Editing a minibinder against 7-cyano-7-deazaguanine synthase

The target is 7-cyano-7-deazaguanine synthase from a Nitrospirota bacterium.

Target sequence: MKGKNMKEGIVIYSGGLDSTVLLSKVCAANSNVSALHFCYGQKHNDRELQAALNVCTQLNVYMQIIELDFTAWGFKSELLSAQGNIPEREYNEEDLKKTVVPFRNGIMISIAAGIAASRGADVVHIGAHSDDHAVYPDCRPDFLWNMCTAIVHGTDMKVRLEFPFFEKSKTDIVKIGADLGAKMHLSYSCYNGGELHCGVCSTCRARKEAFHLADVVDSTEYEN

Starting binder sequence: MIAKRKAKIDGYDVILIYYKSDDSSHEKVSAMDEDGELSLPANVDLEKVIRNIYGDDEDYSEEDVEELIEVFKKAQKLVKELAEEVDNQ

In silico complex, binder last:
């Protein structure tokens, strides 16, 4: 709490809008921050990774890339089964639900907590928020708080989990990002994975709406 | 449901958070000053967590660490009182 020279804090960082605001928030409070980016073969990952690298470079944040081969491990998800067959059309809400890897946050948090314990970091941050609760059980407060308690005990009281956005909407996150001067324009959240945000998929529509409701200028370039 | 209460303990701004669902309940305590925030679940060994974070930090004396432990122990009591108030209403 005194000063900004704390033990290392680790941010689970996708390069998307929410995690970019999270990274900016954590960096404002801690001078010793690193990011973990998870690659598991989803189509839009190349664009997310590029965005994540750009943001981390501008913030002078070290980013470690964790490769996950969910298909080889026996995971069942239409995203994984469709790695070479991902639809070329824009995603709708039903397609979005089908691209979710079950228990993904639990897996990512567990790996991040183990890395933290191994190298003396004391906190893992994740940007789960209220808009995801209905669709993703691993974004819900009950899960996140039980996960934090398990991590604290399982690391002999050395590592904790922070999820500051758990009761925030995407609109709230945009407001926080604007107040922080976060590089939201460098983030990439389009599920189609094109050079620009497509402007019409569910994630792009949610992004547009969040900026509009927050009364924050959206400098994102959309194909529309 | 979420219940939050702000308090000031020994010069620290403290936030007490009680979350209750159909399945379970959780208590969290946060303390912050001008330099940062520390948030912890209330059902862990708060002294051990704080000593692991700050006990070998050259900017923190043993007295500083003990002060922070005292703040969190007081906050732990208060969040349990908040939880009881909510559960009785």
């Amino acid at each position: 709490m005194k000063g900004k020279n704390m033990k290392e804090g680790i941010v689970i960082y996708s390069g998307g809008l929410d995690s970019t605001v999270l990274l900016s928030k954590v960096c404002a409070a801690n001078s010793n921050v690193s990011a973990l980016h998870f690659c598991y073969g989803q189509k839009h990952n190349d664009r997310e990774l590029q965005a994540a690298l750009n943001v981390c470079t501008q913030l002078n944040v070290y980013m470690q890339i964790i490769e996950l081969d969910f298909t080889a491990w026996g995971f069942k998800s239409e995203l994984l089964s469709a790695q070479g067959n991902i639809p070329e059309r824009e995603y709708n809400e039903e397609d979005l639900k089908k691209t979710v890897v079950p228990f993904r946050n639990g897996i990512m948090i567990s790996i991040a907590a183990g890395i933290a314990a191994s190298r003396g970091a004391d906190v893992v941050h994740i940007g789960a928020h209220s808009d995801d609760h209905a669709v993703y059980p691993d974004c819900r407060p009950d899960f996140l708080w039980n996960m934090c308690t398990a991590i604290v005990h399982g690391t002999d009281m050395k590592v904790r989990l922070e999820f500051p956005f758990f009761e925030k909407s995407k609109t709230d996150i945009v407001k926080i990002g604007a107040d922080l001067g976060a590089k939201m324009h460098l983030s990439y959240s389009c599920y189609n994975g094109g050079e620009l945000h497509c402007g019409v998929c569910s994630t792009c529509r949610a992004r547009k709406e969040a900026f509009h409701l927050a009364d924050v200028v959206d400098s994102t370039e959309y194909e529309n | 449901m979420i219940a939050k209460r702000k308090a000031k303990i020994d010069g620290y701004d403290v936030i007490l958070i009680y979350y209750k669902s159909d399945d379970s309940s959780h208590e969290k305590v946060s303390a912050m000053d001008e330099d940062g925030e520390l948030s912890l679940p209330a059902n862990v060994d708060l002294e051990k967590v704080i000593r692991n974070i700050y006990g070998d930090d050259e900017d923190y004396s043993e007295e500083d660490v003990e002060e922070l432990i005292e703040v969190f122990k007081k906050a732990q009591k208060l969040v349990k009182e908040l939880a009881e108030e909510v559960d009785n209403q």

All structures and binding outcomes described here are computed, and none has been measured.

The first design carries V44→T + V49→M, and under these edits predicted binding is better. In the binder's first helix, V49 touches only target M157, whereas the longer methionine also reaches target V152 and R160. In the preceding loop, threonine at 44 rests against target V152 as valine did. Nearby, binder S39 and L40 pick up contacts with target R160, while binder H26 and G36 lose hydrogen bonds to the target. Fuller packing by methionine is a plausible source of the gain, although this design does not separate the edits. Both are kept in what becomes the working design.

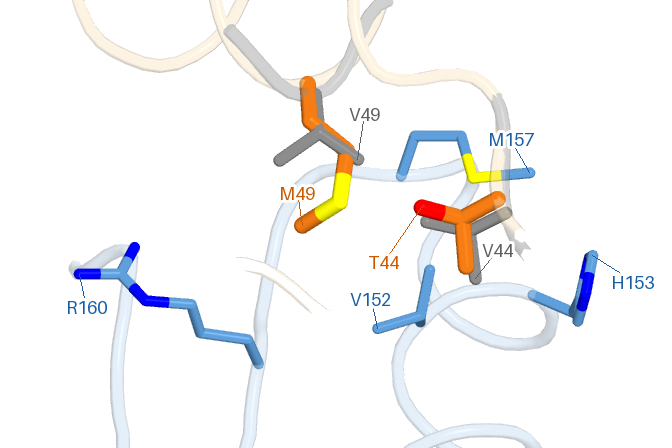
V44→T + V49→M beside target V152, H153, M157 and R160, with old side chains in gray, new ones in orange and target residues in blue. Here and below, any dashes link polar atoms that lie close in one sampled model; the description keeps to bonds found in a majority of the models.

With M49→L, the binder is predicted to hold the target less firmly. Leucine keeps the contact with target M157 but gives up target V152 and R160, and the binder's loop residues T44 and D45 lose their packing too. Both side chains are hydrophobic, so the likely difference is shape: unbranched methionine extends where leucine cannot. The working design keeps M49.

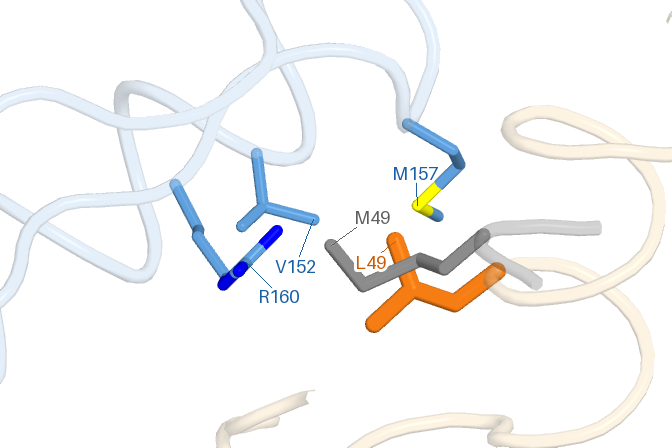
M49→L with target V152, M157 and R160.

The next design, A7→V + P41→L, amounts to a predicted gain for binding. Proline 41, on the binder's fourth strand, meets only target C148. Leucine spreads across target W145, C148 and T149, a largely nonpolar surface that suits it. Binder Y19 also gains a hydrogen bond to target D142, while binder L40 leaves target R160. Position 7, on the first strand, has no lasting target contact before or after, which makes L41 the likelier contributor without proving it. Both edits join the working design.

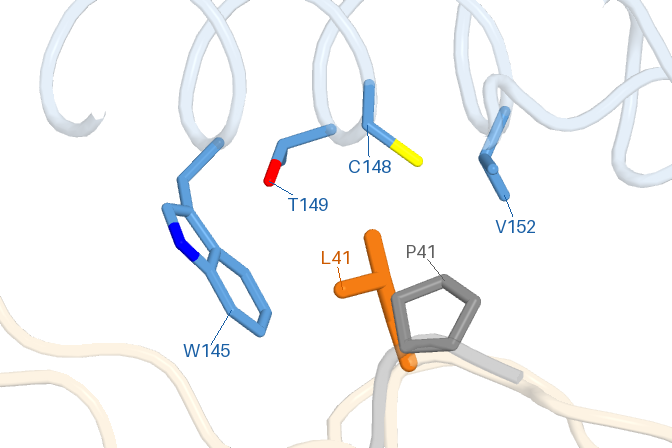
P41→L with target W145, C148, T149 and V152.

For K28→P, the prediction places the binder far below the working design. Lysine 28, on the third strand, lies against target W145 and forms a salt bridge with target E162, using both its hydrocarbon stem and its charged tip. With proline there is no reliable model of the complex, so new contacts cannot be described. Proline lacks the charge, the reach and the backbone NH of lysine, and may disturb the strand itself. The edit is dropped.

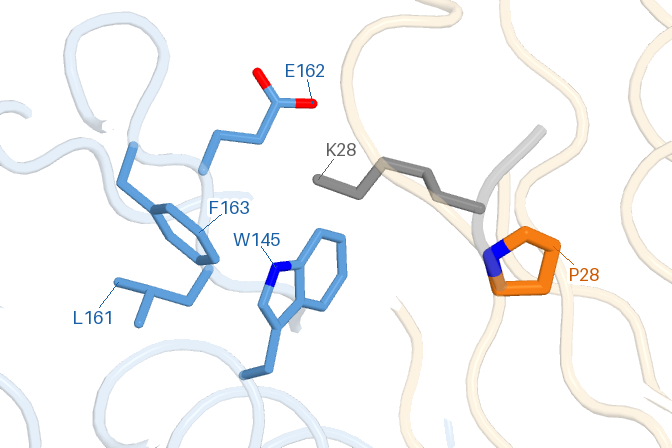
K28→P with target W145, L161, E162 and F163.

The pair H26→V + Y60→E severely compromises predicted affinity. On the third strand, H26 touches target W145 and N146, while valine retains only W145. At loop position 60, glutamate still lies against target K2, but forms no salt bridge with it despite the opposite charge. Binder S39 also loses its backbone hydrogen bond to target R160. Removing either ring could be costly, and the pair does not tell us which. Neither edit is kept.

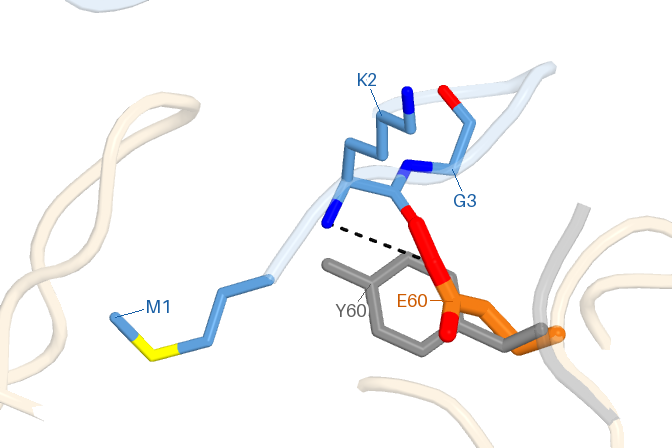
Y60→E with target M1, K2 and G3.

With M49→L, now made in the working design that contains V7 and L41, the binder is expected to bind much less tightly. Leucine again holds target M157 while losing target V152 and R160. Hydrogen bonds shift elsewhere, with binder Y19 and S39 losing theirs and binder H26 and Y60 gaining others. A loss in two backgrounds strengthens the inference that this site needs methionine's reach, and M49 stays.

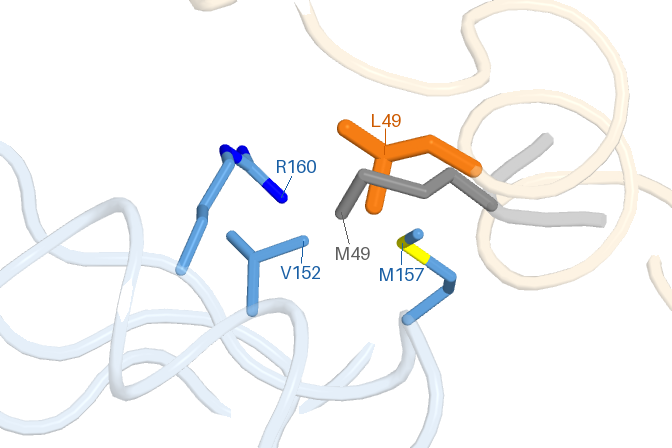
M49→L beside target V152, M157 and R160.

Under T44→L, predicted binding is essentially unaffected. Leucine in this loop touches target V152, just as threonine does, and its extra bulk finds no new partner. Other contacts rearrange, including a hydrogen bond to target D142 that passes from binder Y19 to binder H26. The site appears to accept either a small polar side chain or a larger nonpolar one. The working design retains T44.

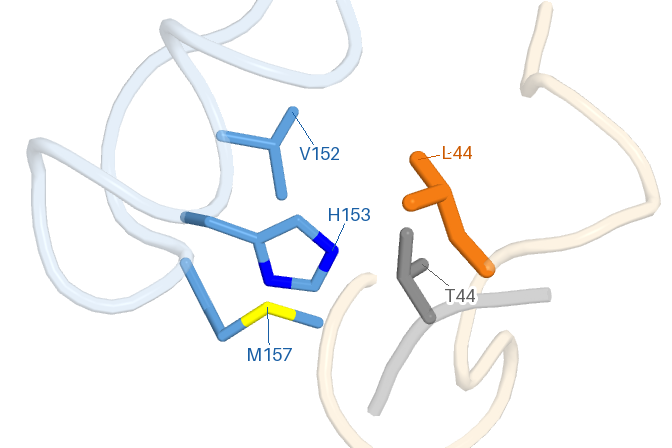
T44→L with target V152, H153 and M157.

With Y54→W, the modelled binder holds the target less firmly. Tyrosine 54, in the first helix, has no persistent target contact here. Tryptophan reaches target M1, as binder D33 now does, but the hydrogen bond from binder Y19 to target D142 disappears. Contact with a chain terminus, which is often mobile, may be worth too little to offset the cost of fitting a larger ring. Y54 is kept.

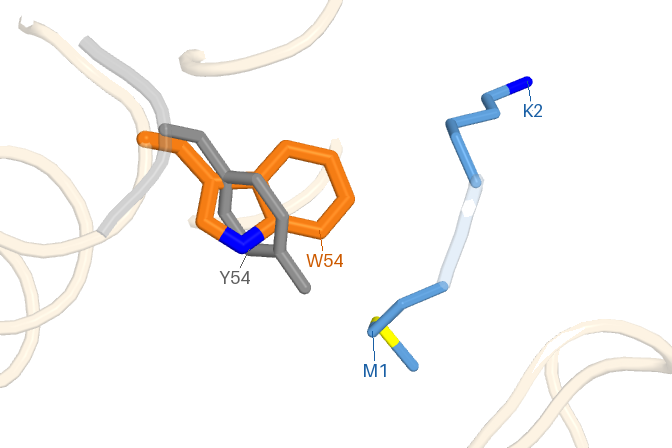
Y54→W with target M1 and K2.

The edit I53→K makes little difference to predicted binding. Isoleucine in the first helix rests against target D122. Lysine turns that contact into a salt bridge, but also brings its positive charge close to target R160, and binder M49 loses its packing on that arginine. Binder D35 and G36 make new contacts elsewhere. The gains and costs seem to cancel, a reminder that a new charge feels all its neighbors. The working design keeps I53.

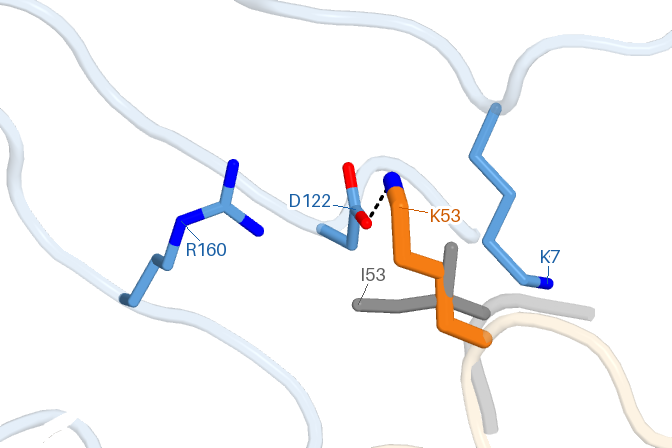
I53→K with target K7, D122 and R160.

For M32→S, computation places the binder above the working design. Methionine 32, on the third strand, makes no regular contact with the target, and serine only grazes target M1. The neighboring binder residue D33 now settles against that same methionine. A smaller side chain may leave more room for the target's N-terminus, but the contacts do not fully explain the gain. S32 is carried forward.

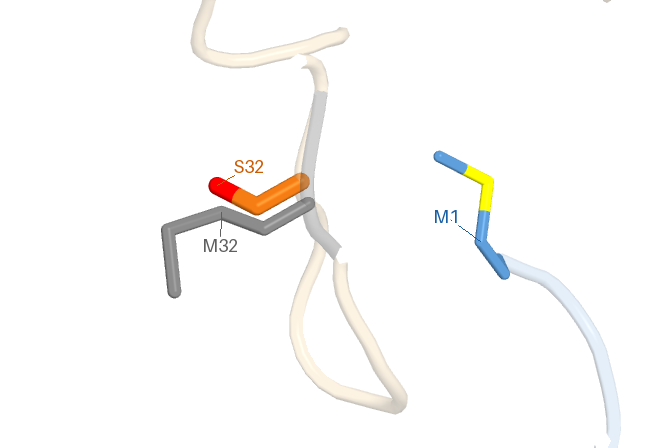
M32→S with target M1.

The pair S39→Q + I53→V sharply lowers predicted affinity. On the fourth strand, S39 at this stage only brushes target R160 and E162, while Q39 makes a backbone hydrogen bond to that arginine. In the helix, the shorter valine exchanges isoleucine's packing against target D122 for glancing contacts with target K7, D122 and R160. Binder H26 leaves target N146 and replaces binder Y19 in bonding to target D142. Looser packing at 53 is a possible cause, though glutamine may share the blame. Both edits are discarded.

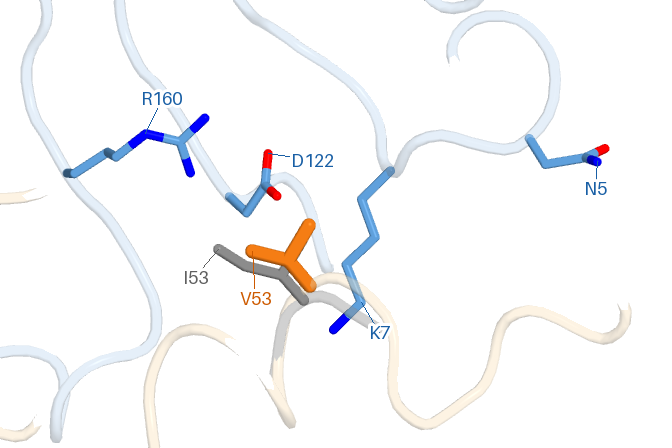
I53→V with target N5, K7, D122 and R160.

With H26→M + Y54→K, the binder is expected to bind far less tightly. In the current working design, H26 lies against target W145 and N146 and hydrogen bonds to the latter. Methionine preserves only the tryptophan contact. Binder Y54 now touches target M1, a contact that lysine does not maintain. Both replacements of H26 so far have lost target N146, which suggests that a polar ring suits this site, although each came with a second edit. The working design is unchanged.

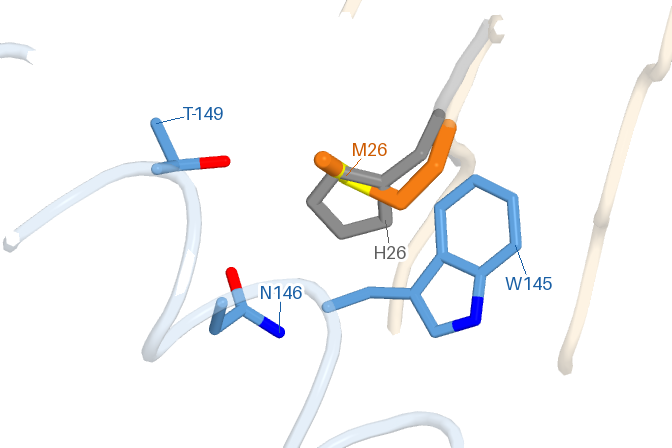
H26→M with target W145, N146 and T149.

Under Y12→L + Y60→K, predicted binding is worse. Tyrosine 12, on the second strand, sits against target M1, which leucine scarcely reaches. At position 60, lysine keeps the hydrogen bond to the backbone of target K2. The loss may reflect thinner packing around target M1, or an added positive charge near the target's lysine-rich N-terminus. Both tyrosines stay.

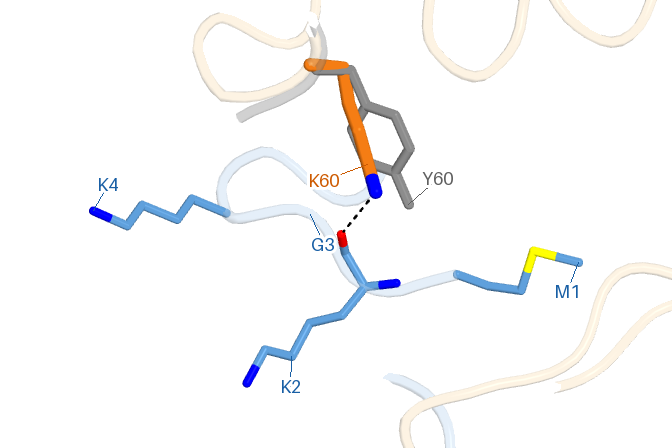
Y60→K with target M1, K2, G3 and K4.

With D23→Y + S25→R, the binder is predicted to hold the target more firmly. Loop residue D23 places a negative charge close to target D142, and tyrosine removes that charge while making only slight contact. Position 25, on the third strand, has no consistent target contact as serine or arginine. Relief of repulsion is a reasonable explanation, and either edit could contribute, since each makes this part of the binder less negative. Both enter the working design.

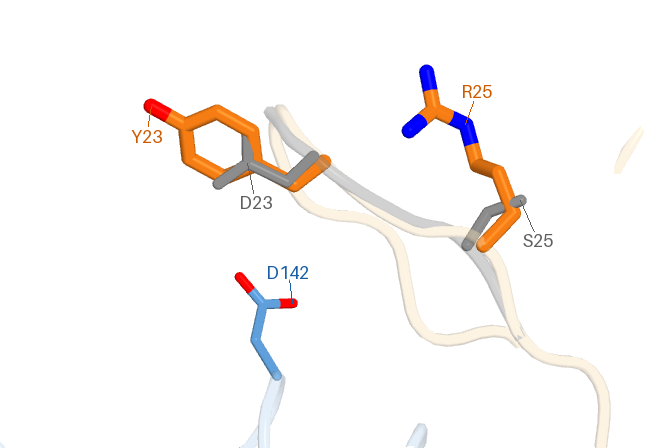
D23→Y + S25→R with target D142.

The design T44→M + I53→W is a large predicted loss for binding. Methionine at 44 keeps target V152 and adds target T149, H153 and M157, while binder D45 loses its contact with target M157. Tryptophan at 53 leaves target D122 and lies against target K7 and R160. These bulky side chains may crowd surfaces that already fit, though their effects cannot be separated. Touching more of the target is evidently no guarantee of improvement, and neither edit is kept.

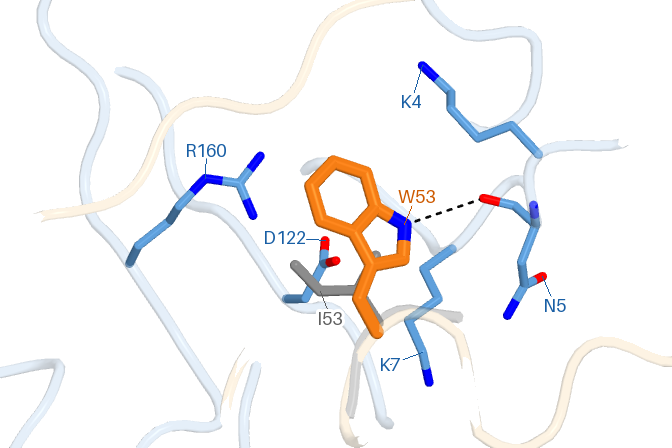
I53→W with target K4, N5, K7, D122 and R160.

For E27→I + Q89→E, the prediction is about level with the working design. Position 27 is on the third strand and position 89 is the binder's C-terminus, and neither engages the target before or after. Side chains alternate sides along a strand, so 27 probably points away from the face that binder H26 and K28 present to the target. The edits are not adopted.

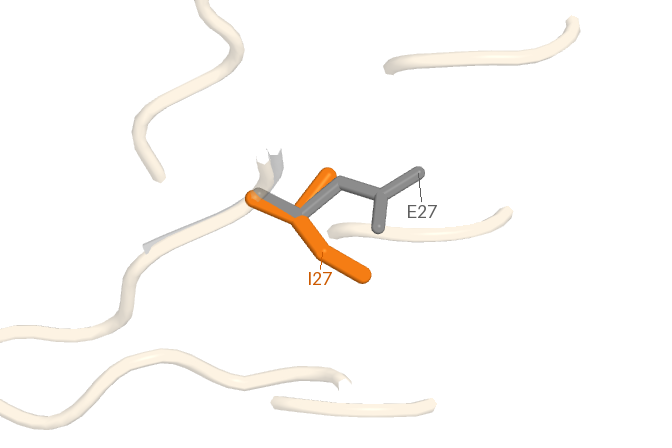
E27→I, with no target residue near enough to be drawn.

The best design overall is therefore the one completed by D23→Y + S25→R. It carries A7→V + D23→Y + S25→R + M32→S + P41→L + V44→T + V49→M, is predicted to bind far better than the starting binder, and has a confidently modelled interface.

Final binder sequence: MIAKRKVKIDGYDVILIYYKSDYSRHEKVSASDEDGELSLLANTDLEKMIRNIYGDDEDYSEEDVEELIEVFKKAQKLVKELAEEVDNQ

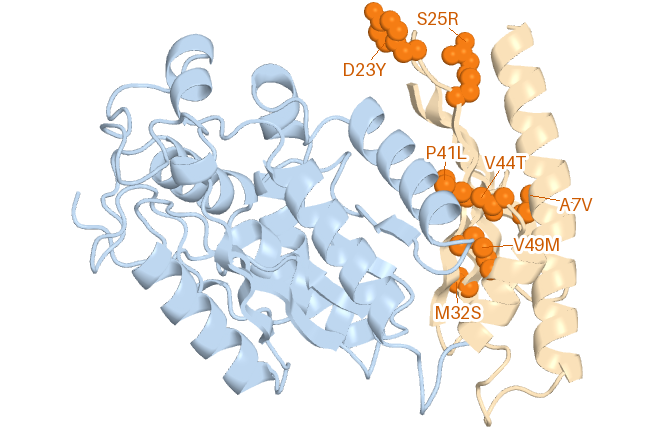
The whole final complex, with the target in pale blue, the binder in pale orange and side chains that differ from the start as orange spheres.

The predictions favor a binder that covers the target's helical surface from W145 to V152, and the adjoining M157, with well-fitted nonpolar groups. Binder I17, Y19, H26, K28 and L41 gather around target W145. At binder position 49, long, flexible methionine is favored over leucine, whereas position 44 accepts threonine or leucine against target V152.

Around this center, the favored design supplies matching polar groups. Binder K4, K28 and K48 pair with target E167, E162 and D156 respectively. Binder H26 hydrogen bonds to target N146 and T149, and binder N52 to target K7 and M157. Target D142 takes hydrogen bonds from binder Y19, S21 and S24, and appears to prefer a neutral neighbor at binder position 23. Near the target's N-terminus, the predictions favor keeping the binder's tyrosines at 12, 54 and 60, with serine at 32. Isoleucine or lysine serves at binder position 53, against target D122.

The clearest things to avoid in the binder are proline at 28, leucine at 49 and tryptophan at 54. On the less certain evidence of paired edits, the predictions also disfavor replacing H26, putting valine or tryptophan at 53, and leaving a negative charge beside target D142.